The target was the ATP synthase epsilon chain from a Deltaproteobacteria bacterium: MKIEIVTPYQNIASDEAEEIYAVGPKGEFGVLPGHAHYVTPLAIGRLYYKKGGKRHAFVVEGGFLEVFEEKALVMADHVERAEELDAAKSRQELDKLEKQLGQGNLEAEQYEQLQRHRLKEQARLQAASEL

The starting antibody Fv, numbered sequentially along each chain, was: VH: DVQLQESGPSLVKPSQTLSLTCSVTGDSITLYSWSWIRKFPGNRLEYMGYVKSSGSTNYNPSLKSRISITRDTSKNQYYLDLNSVTTEDTATYYCANSSGVYWGQGTLVTVSA VL: DIVLTQSPATLSVTPGNSVSLSCRASQSVISLVHWYQQKSHESPRLLIKYASMLQSGIPSRFRGRGRGTRFRLSINSVETEDFGMYFCQQAYSLPPTFGGGTKLEIK

Predicted structure:
């Protein structure tokens, strides 16, 4: 199965994949072999694929997965490669975010912004663990 | 939510370095990739390059010897330096997030003796 | 570099009529073409991403289609606020490149 991972500004990866996993609205899912064209939104999260016993991981935000004729196309606003992540920095940032969110008294917009940031840092840690 | 604003000189002399700042509010610059784009007289747009969320950069090869894009995460700002400018570098300079959803208002930089 | 050729260079149209703008790539970019609008004294505004995906907040009278080397932007029932420049952009191959633009103006 072919996988392509793209953003509006870069083609991130073009590869062969045995298995593909991503986070959807209801949690993590695997790409099913099939002949039907389908498109599903992706949640902020880790996306990874397996090739030759290795995992290739990414953080995806603002994305969709399209599957058609043994091809998977990931179209996202933002994608980060696991190899470019700094797990120690993400752990530090996540600790700060958890503290800020736990203090309360935030405006709704500020809360949502911190929550999106927290979800992204969690995904960064998960993706970095695939290395 | 996210706002970008360019700042810097509007006039630069030939052979000098053009230096611009993009100030970002509404989100942390460590979460996304950030671009510089310029528009020449005659409506030609050129993608100059971007800095990734990791801090590494990707430049248009036509500018690679002259361009530097850097950032200061504590100020939530990123920067353009374009060395050895000529009158052909006269353009409106934009900062934008790399997905192209949020743009600054643009700043006209004229290169003239 | 991938060259994007936009045609026509200028379109004159009476409000209420529909138009179609062309973008042709010098080689296949699969579906990685984006469309921007730029009005006088404004920044570019993303309309369509990935050839056919309407950006949030953009009116449904804008439609994109195409794959490979040929792409089109359609505007059904042009409104007065639609006049300005339209650019296509590819990001399939480095560097990202823009077309030369189509000026949409009142007839």
């Amino acid at each position: 199965m072919k996988i392509e991972i793209v953003t509006p500004y870069q083609n991130i990866a073009s590869d062969e994949a045995e298995e593909i996993y991503a986070v959807g609205p209801k949690g993590e899912f695997g790409v099913l072999p099939g002949h039907a064209h389908y498109v599903t939104p992706l949640a902020i999260g880790r996306l990874y694929y397996k090739k030759g016993g290795k995992r290739h991981a990414f953080v995806v935000e603002g994305g969709f997965l399209e599957v058609f004729e043994e091809k998977a196309l990931v179209m996202a606003d933002h994608v980060e490669r696991a190899e470019e992540l700094d797990a120690a920095k993400s752990r530090q940032e996540l600790d700060k975010l958890e503290k800020q969110l736990g203090q309360g008294n935030l405006e709704a917009e500020q809360y949502e912004q911190l929550q999106r940031h927290r979800l992204k840092e969690q995904a960064r840690l998960q993706a970095a663990s695939e290395l | 939510d996210v706002q970008l604003q360019e700042s810097g000189p509007s006039l630069v002399k030939p052979s000098q370095t053009l230096s611009l700042t993009c100030s970002v509010t509404g989100d942390s610059i460590t979460l996304y990739s950030w671009s510089w784009i310029r528009k020449f007289p005659g409506n030609r747009l050129e993608y100059m390059g971007y800095v990734k969320s990791s801090g590494s950069t990707n430049y248009n090869p036509s500018l690679k010897s002259r361009i530097s894009i850097t950032r200061d995460t504590s100020k939530n700002q990123y920067y353009l330096d374009l060395n050895s400018v000529t009158t052909e570098d006269t353009a409106t300079y934009y900062c934008a997030n790399s997905s192209g959803v949020y743009w600054g208002q643009g700043t006209l930089v004229t290169v003239s003796a | 570099d991938i060259v994007l050729t936009q045609s026509p260079a200028t379109l004159s149209v009476t409000p209420g009529n529909s138009v179609s703008l062309s973008c042709r790539a010098s080689q296949s970019v699969i579906s990685l073409v984006h469309w921007y609008q730029q009005k006088s004294h404004e920044s570019p505004r993303l309309l369509i991403k990935y050839a056919s995906m309407l950006q949030s907040g953009i009116p449904s009278r804008f439609r994109g289609r195409g794959r490979g080397t040929r792409f089109r932007l359609s505007i059904n029932s042009v409104e007065t606020e639609d006049f300005g420049m339209y650019f296509c952009q590819q990001a399939y191959s480095l560097p990202p490149t823009f077309g030369g633009g189509t000026k949409l103006e009142i007839k």

Every structure, and every verdict on whether a change strengthened, weakened or preserved binding, came from computation rather than measurement.

The first round made heavy-chain V101G in CDR-H3, where the valine had no lasting contact with the target. The change was predicted to improve binding and was kept. Glycine made no lasting contact either, so the interface offered no direct explanation.

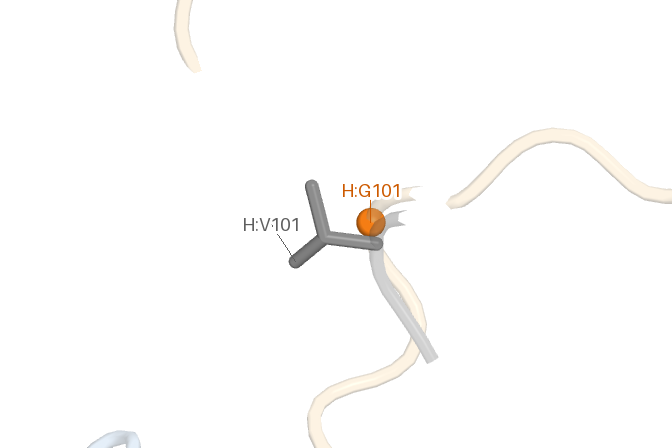
Heavy-chain V101G, with no target residue near enough to draw; close-ups show old side chains in gray, new ones in orange and target residues in blue. Here and below, any dashes link polar atoms that lie close in one sampled model; the text follows the consensus of the predictions, so the two can differ.

Round two combined heavy-chain S54T with light-chain Y50F and P96L. Ser54 and Pro96 grazed target Glu84 and Tyr9, respectively. Tyr50, in CDR-L2, lay against target Val6, Thr7, Pro8 and Met75 and hydrogen-bonded to the backbone of Val6 and Ala76. Predicted binding held level, and the incumbent stayed. Phenylalanine kept the packing without the hydrogen bonds, while threonine and leucine made fuller contact. Either the hydroxyl mattered little or those gains offset its loss.

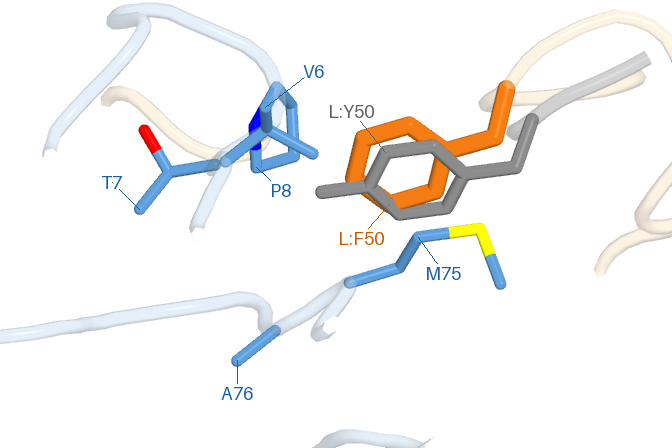
Light-chain Y50F with target Val6, Thr7, Pro8, Met75 and Ala76.

Round three brought heavy-chain S33P and light-chain S31K, A91G and L94Q. Ser33 and Ala91 touched target Tyr9, the serine also hydrogen-bonding to it. Ser31 brushed target Leu73 and Met75, and Leu94 had no steady partner. The modelled interface improved, and all four changes were carried forward. Pro33 still met Tyr9, Lys31 formed a salt bridge with target Glu66, and Gly91 and Gln94 hydrogen-bonded to the target backbone at Gln10 and Tyr9, respectively. Losing the methyl at 91 may have let the backbones approach, though no change could be credited alone.

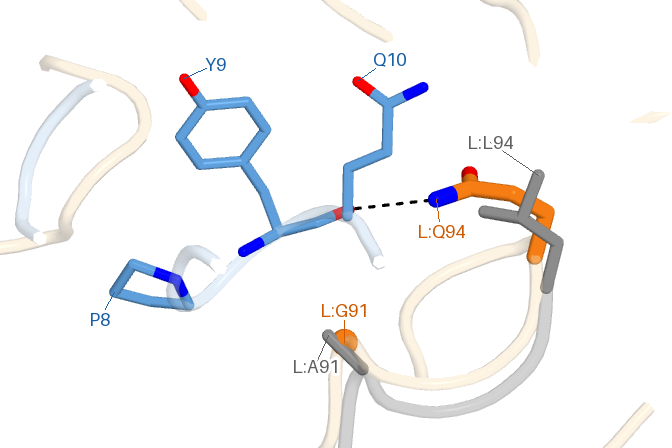
Light-chain A91G and L94Q with target Pro8, Tyr9 and Gln10.

Round four tested heavy-chain S99F, at a CDR-H3 serine resting against target Pro8 and Asp77. It was expected to hurt and was dropped. Phenylalanine reached no new partner, and heavy-chain Arg71 now lay near the like-charged target Lys89. A bulky ring beside an aspartate may have been a poor fit.

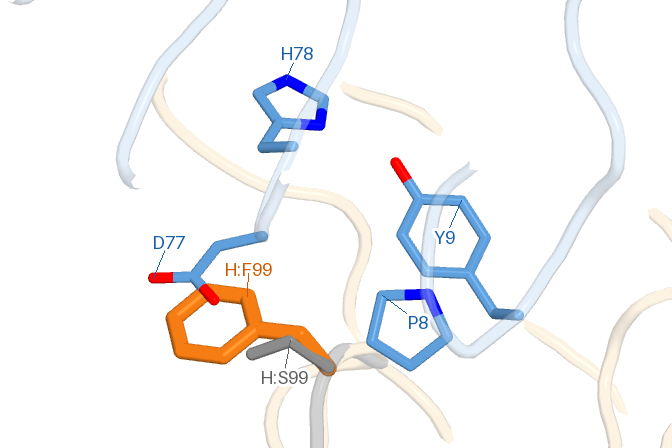
Heavy-chain S99F with target Pro8, Tyr9, Asp77 and His78.

In round five, heavy-chain Y32S replaced a CDR-H1 tyrosine that touched target Glu61 and His78 and hydrogen-bonded to the former. Modelled binding was essentially unchanged, and the incumbent remained. Serine retained only His78, suggesting that the Glu61 bond was dispensable.

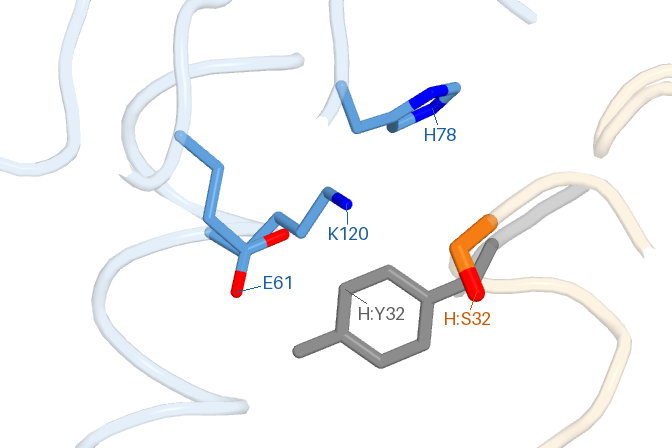
Heavy-chain Y32S with target Glu61, His78 and Lys120.

Round six made light-chain Y50V, at the tyrosine spanning target Val6 to Pro8, Met75 and Ala76. It was predicted to impair binding and was discarded. Valine reached only Met75 and made no hydrogen bonds. Together with the earlier phenylalanine, this suggested that the broad ring mattered more than its hydroxyl.

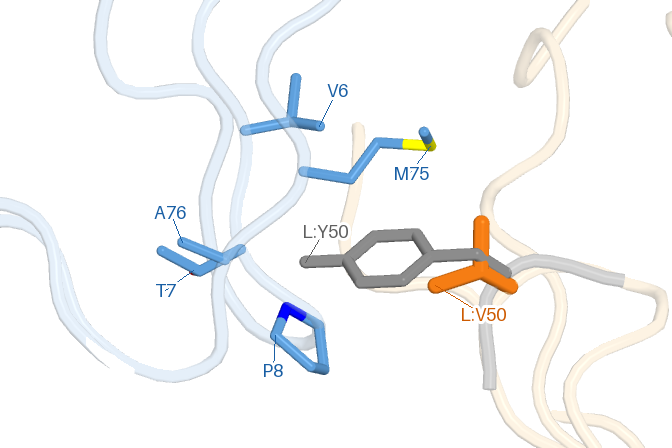
Light-chain Y50V with target Val6, Thr7, Pro8, Met75 and Ala76.

Round seven joined heavy-chain K52S and T57A to light-chain L32V and Q94D. Lys52 paired with target Glu84, Thr57 had no regular partner, Leu32 touched target Val6, and Gln94 bonded to the target's Tyr9 backbone. The set was expected neither to help nor to hurt and was left behind. The salt bridge and the hydrogen bonds of light-chain residues 91 and 94 vanished, while Val32 kept Val6 and light-chain Tyr92 joined it there. That added packing may have offset the polar losses.

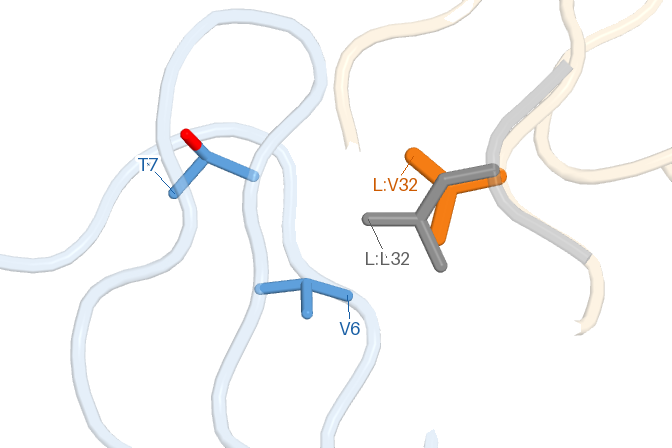
Light-chain L32V with target Val6 and Thr7.

Round eight tried heavy-chain T30S, where the threonine's backbone hydrogen-bonded to target Arg124. Predicted binding was preserved, and the incumbent stood. Serine made the same bond, as befits an interaction that needs no particular side chain.

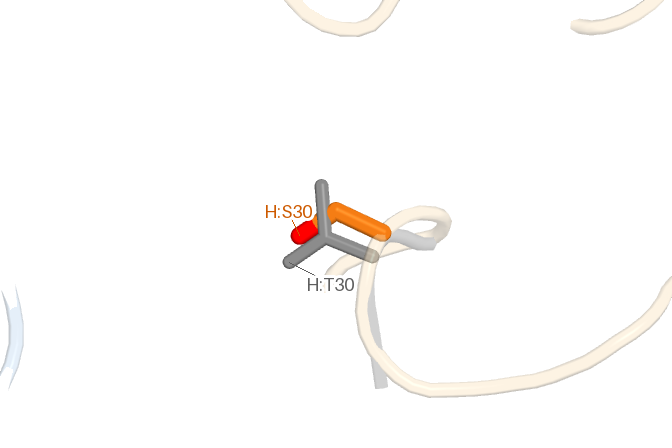
Heavy-chain T30S, with no target residue close enough to show.

Round nine combined heavy-chain S28F, T30S and S98A. Ser28 had no stable contact, Thr30 bonded to target Arg124, and Ser98 lay against target Tyr9. The modelled interface was about as good as before, so nothing was adopted. Ser30 and Ala98 maintained the old contacts, and Phe28 merely skimmed target His117, probably burying little surface.

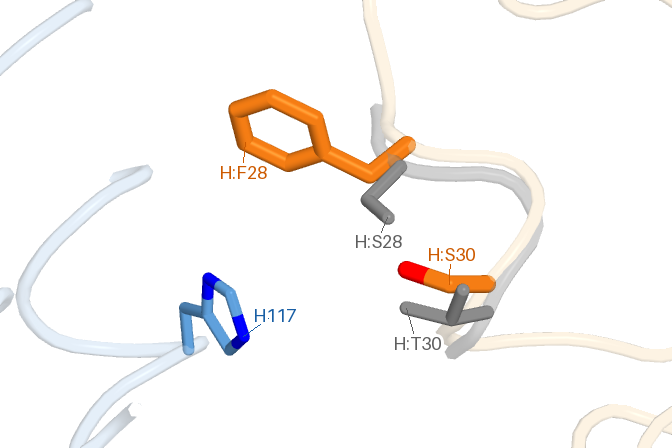
Heavy-chain T30S and S28F with target His117.

Round ten made heavy-chain T30I, Y50F and S99T with light-chain Y92R. On the target, Thr30 bonded to Arg124, Tyr50 touched Tyr9 and bonded to Gln10, Ser99 met Pro8 and Asp77, and Tyr92 touched Asn11. The modelled interface deteriorated, and the set was rejected. Arg92 gained a salt bridge to target Glu4, but Thr99 lost Pro8, and the hydrogen bonds from heavy-chain residues 30 and 50 and light-chain Gly91 disappeared. These losses plausibly outweighed the new charge pair.

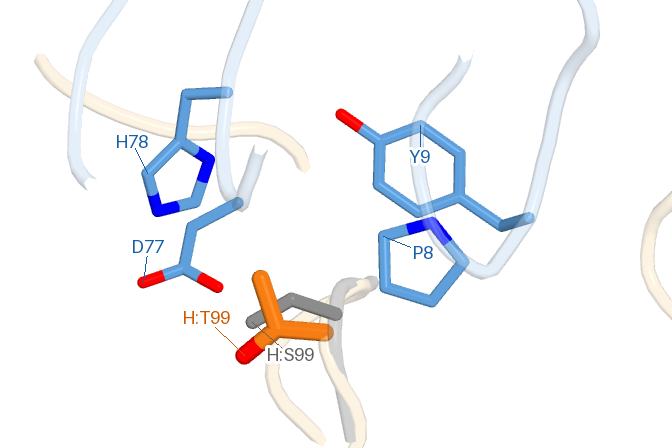
Heavy-chain S99T with target Pro8, Tyr9, Asp77 and His78.

Round eleven grouped heavy-chain S28F, Y32S and S98A. Ser28 lacked a partner, Tyr32 engaged target Glu61 and His78, and Ser98 touched target Tyr9. No real shift in binding was predicted, and the incumbent was retained. Phe28 settled on target Gln113, Ala98 kept Tyr9, and heavy-chain Asp27 paired with target Arg116, perhaps balancing Ser32's loss of Glu61.

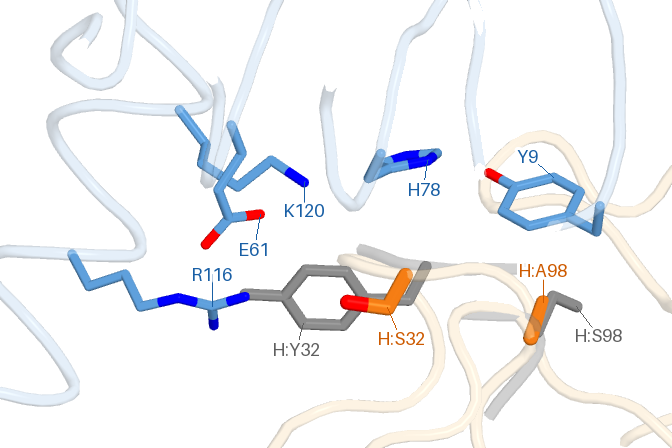
Heavy-chain Y32S and S98A with target Tyr9, Glu61, His78, Arg116 and Lys120.

Round twelve put heavy-chain S28F and S98A with light-chain L32A. Ser28 was unengaged, Ser98 touched target Tyr9, and Leu32 touched target Val6. The combination was expected to help and became the incumbent. Phe28 lay against target His117, and Ala98 stayed on Tyr9. Ala32 lost its contact, but light-chain Tyr92 reached target Glu4 and Val6, and light-chain Ile30 reached target Leu73. Since the heavy-chain pair had brought no gain in other company, the room left by L32A may have mattered, although it was never tested alone.

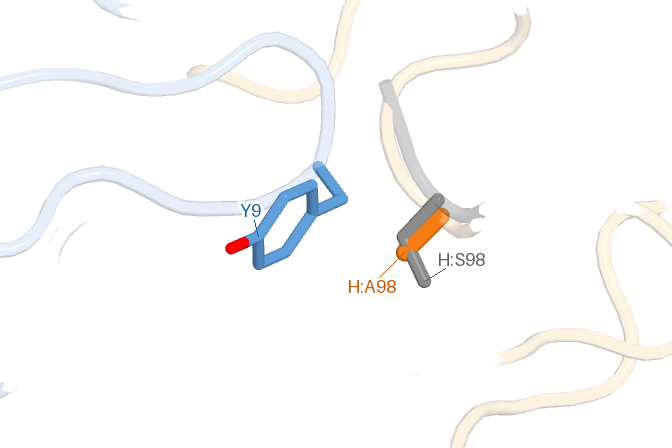
Heavy-chain S98A with target Tyr9.

Round thirteen made heavy-chain P33V, K52R and S99N with light-chain Y50R. On the target, Pro33 touched Tyr9 and His78, Lys52 paired with Glu84, Ser99 met Pro8 and Asp77, and Tyr50 covered Val6 to Pro8, Met75 and Ala76. Binding was predicted to suffer, and the changes were dropped. The new heavy-chain residues kept the same partners. Arg50 gained a salt bridge to target Asp77 and different backbone hydrogen bonds but abandoned Val6 to Pro8, again suggesting a preference for a ring there.

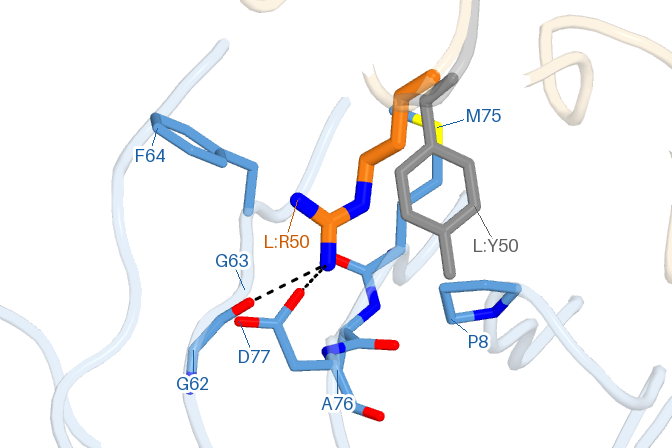
Light-chain Y50R with target Pro8, Gly62, Gly63, Phe64, Met75, Ala76 and Asp77.

Round fourteen combined heavy-chain N97S with light-chain G91D and Y92V. Asn97 grazed target His78, Gly91 bonded backbone to backbone with target Pro8 and Gln10, and Tyr92 engaged target Glu4, Val6 and Asn11. The modelled interface deteriorated sharply, and the set was discarded. No reliable binding arrangement emerged, so new contacts could not be assigned. Forcing a charge against the target backbone while removing the neighboring ring was one possible cause.

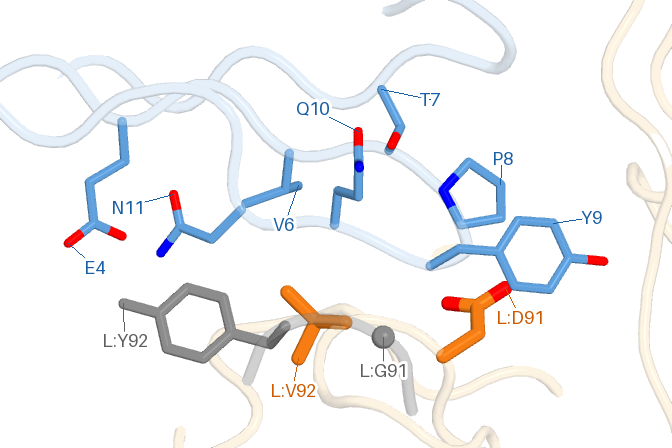
Light-chain G91D and Y92V with target Glu4, Val6, Thr7, Pro8, Tyr9, Gln10 and Asn11.

Round fifteen tried heavy-chain G26L and Y50F with light-chain G91N. On the target, Gly26's backbone bonded to Gln113, Tyr50 met Tyr9 and bonded to Gln10, and Gly91 paired with the Pro8 and Gln10 backbone. The set was expected to hurt and was not kept. Leu26 preserved its bond, whereas Phe50 offered only packing. Asn91 bonded to the target's Thr7 backbone and touched Pro8 and Tyr9 but lost glycine's pairing, consistent with a side chain holding the backbones apart.

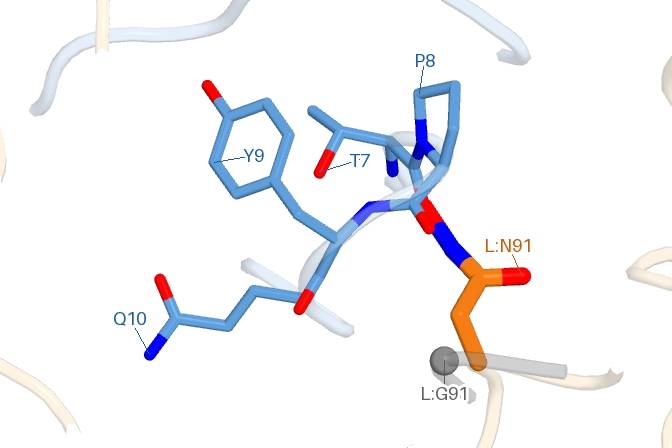
Light-chain G91N with target Thr7, Pro8, Tyr9 and Gln10.

Round sixteen made heavy-chain D27Y and Y32M with light-chain Y50S and Q90I. Asp27 and Gln90 brushed target Gln113 and Pro8, respectively, Tyr32 engaged target Glu61 and His78, and Tyr50 covered the target patch around Pro8 and Met75. The changes were predicted to impair binding severely and were rejected. Tyr27 bonded to target Lys120, Met32 kept only His78, and Ile90 still just brushed Pro8. Ser50 reached only Met75, as valine had, making the missing ring a likely contributor.

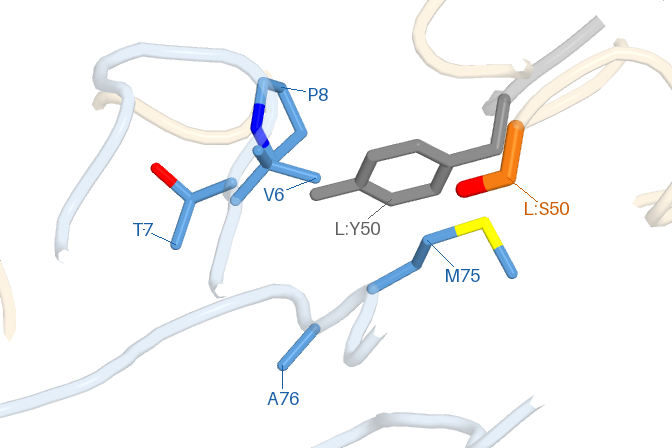
Light-chain Y50S with target Val6, Thr7, Pro8, Met75 and Ala76.

The best design came from round twelve and was predicted to bind far better than the start. It carried heavy-chain S28F, S33P, S98A and V101G and light-chain S31K, L32A, A91G and L94Q: VH: DVQLQESGPSLVKPSQTLSLTCSVTGDFITLYPWSWIRKFPGNRLEYMGYVKSSGSTNYNPSLKSRISITRDTSKNQYYLDLNSVTTEDTATYYCANASGGYWGQGTLVTVSA VL: DIVLTQSPATLSVTPGNSVSLSCRASQSVIKAVHWYQQKSHESPRLLIKYASMLQSGIPSRFRGRGRGTRFRLSINSVETEDFGMYFCQQGYSQPPTFGGGTKLEIK

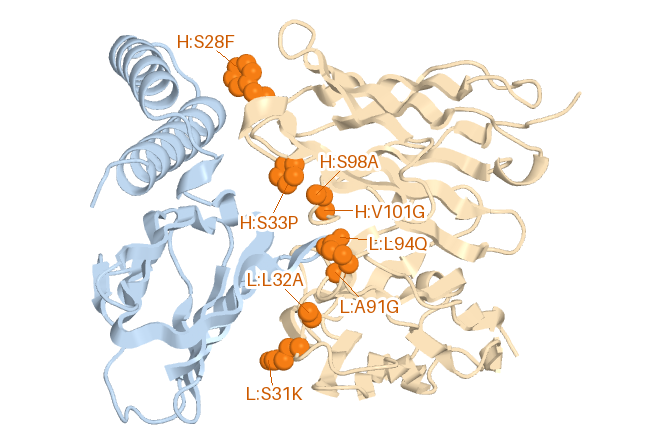
The final complex, with the target pale blue, the binder pale orange and side chains differing from the start as orange spheres.

The predictions favored a binder centered on target Val6 to Asn11 and the neighboring Met75 to Asp77. The clearest preference was for an aromatic ring at light-chain 50. Designs that incorporated several changes at once also supported light-chain glycine at 91 for backbone pairing, tyrosine at 92 with a small residue at 32, and lysine at 31 facing target Glu66. In the heavy chain, they favored compact residues at 33 and 98 and tyrosine at 50 around target Tyr9, with serine at 99 and glycine at 101. Heavy-chain 30 and 32 each tolerated serine. The predictions argued against bulk at heavy-chain 99, a side chain at light-chain 91, and trading aromatic packing for a new salt bridge.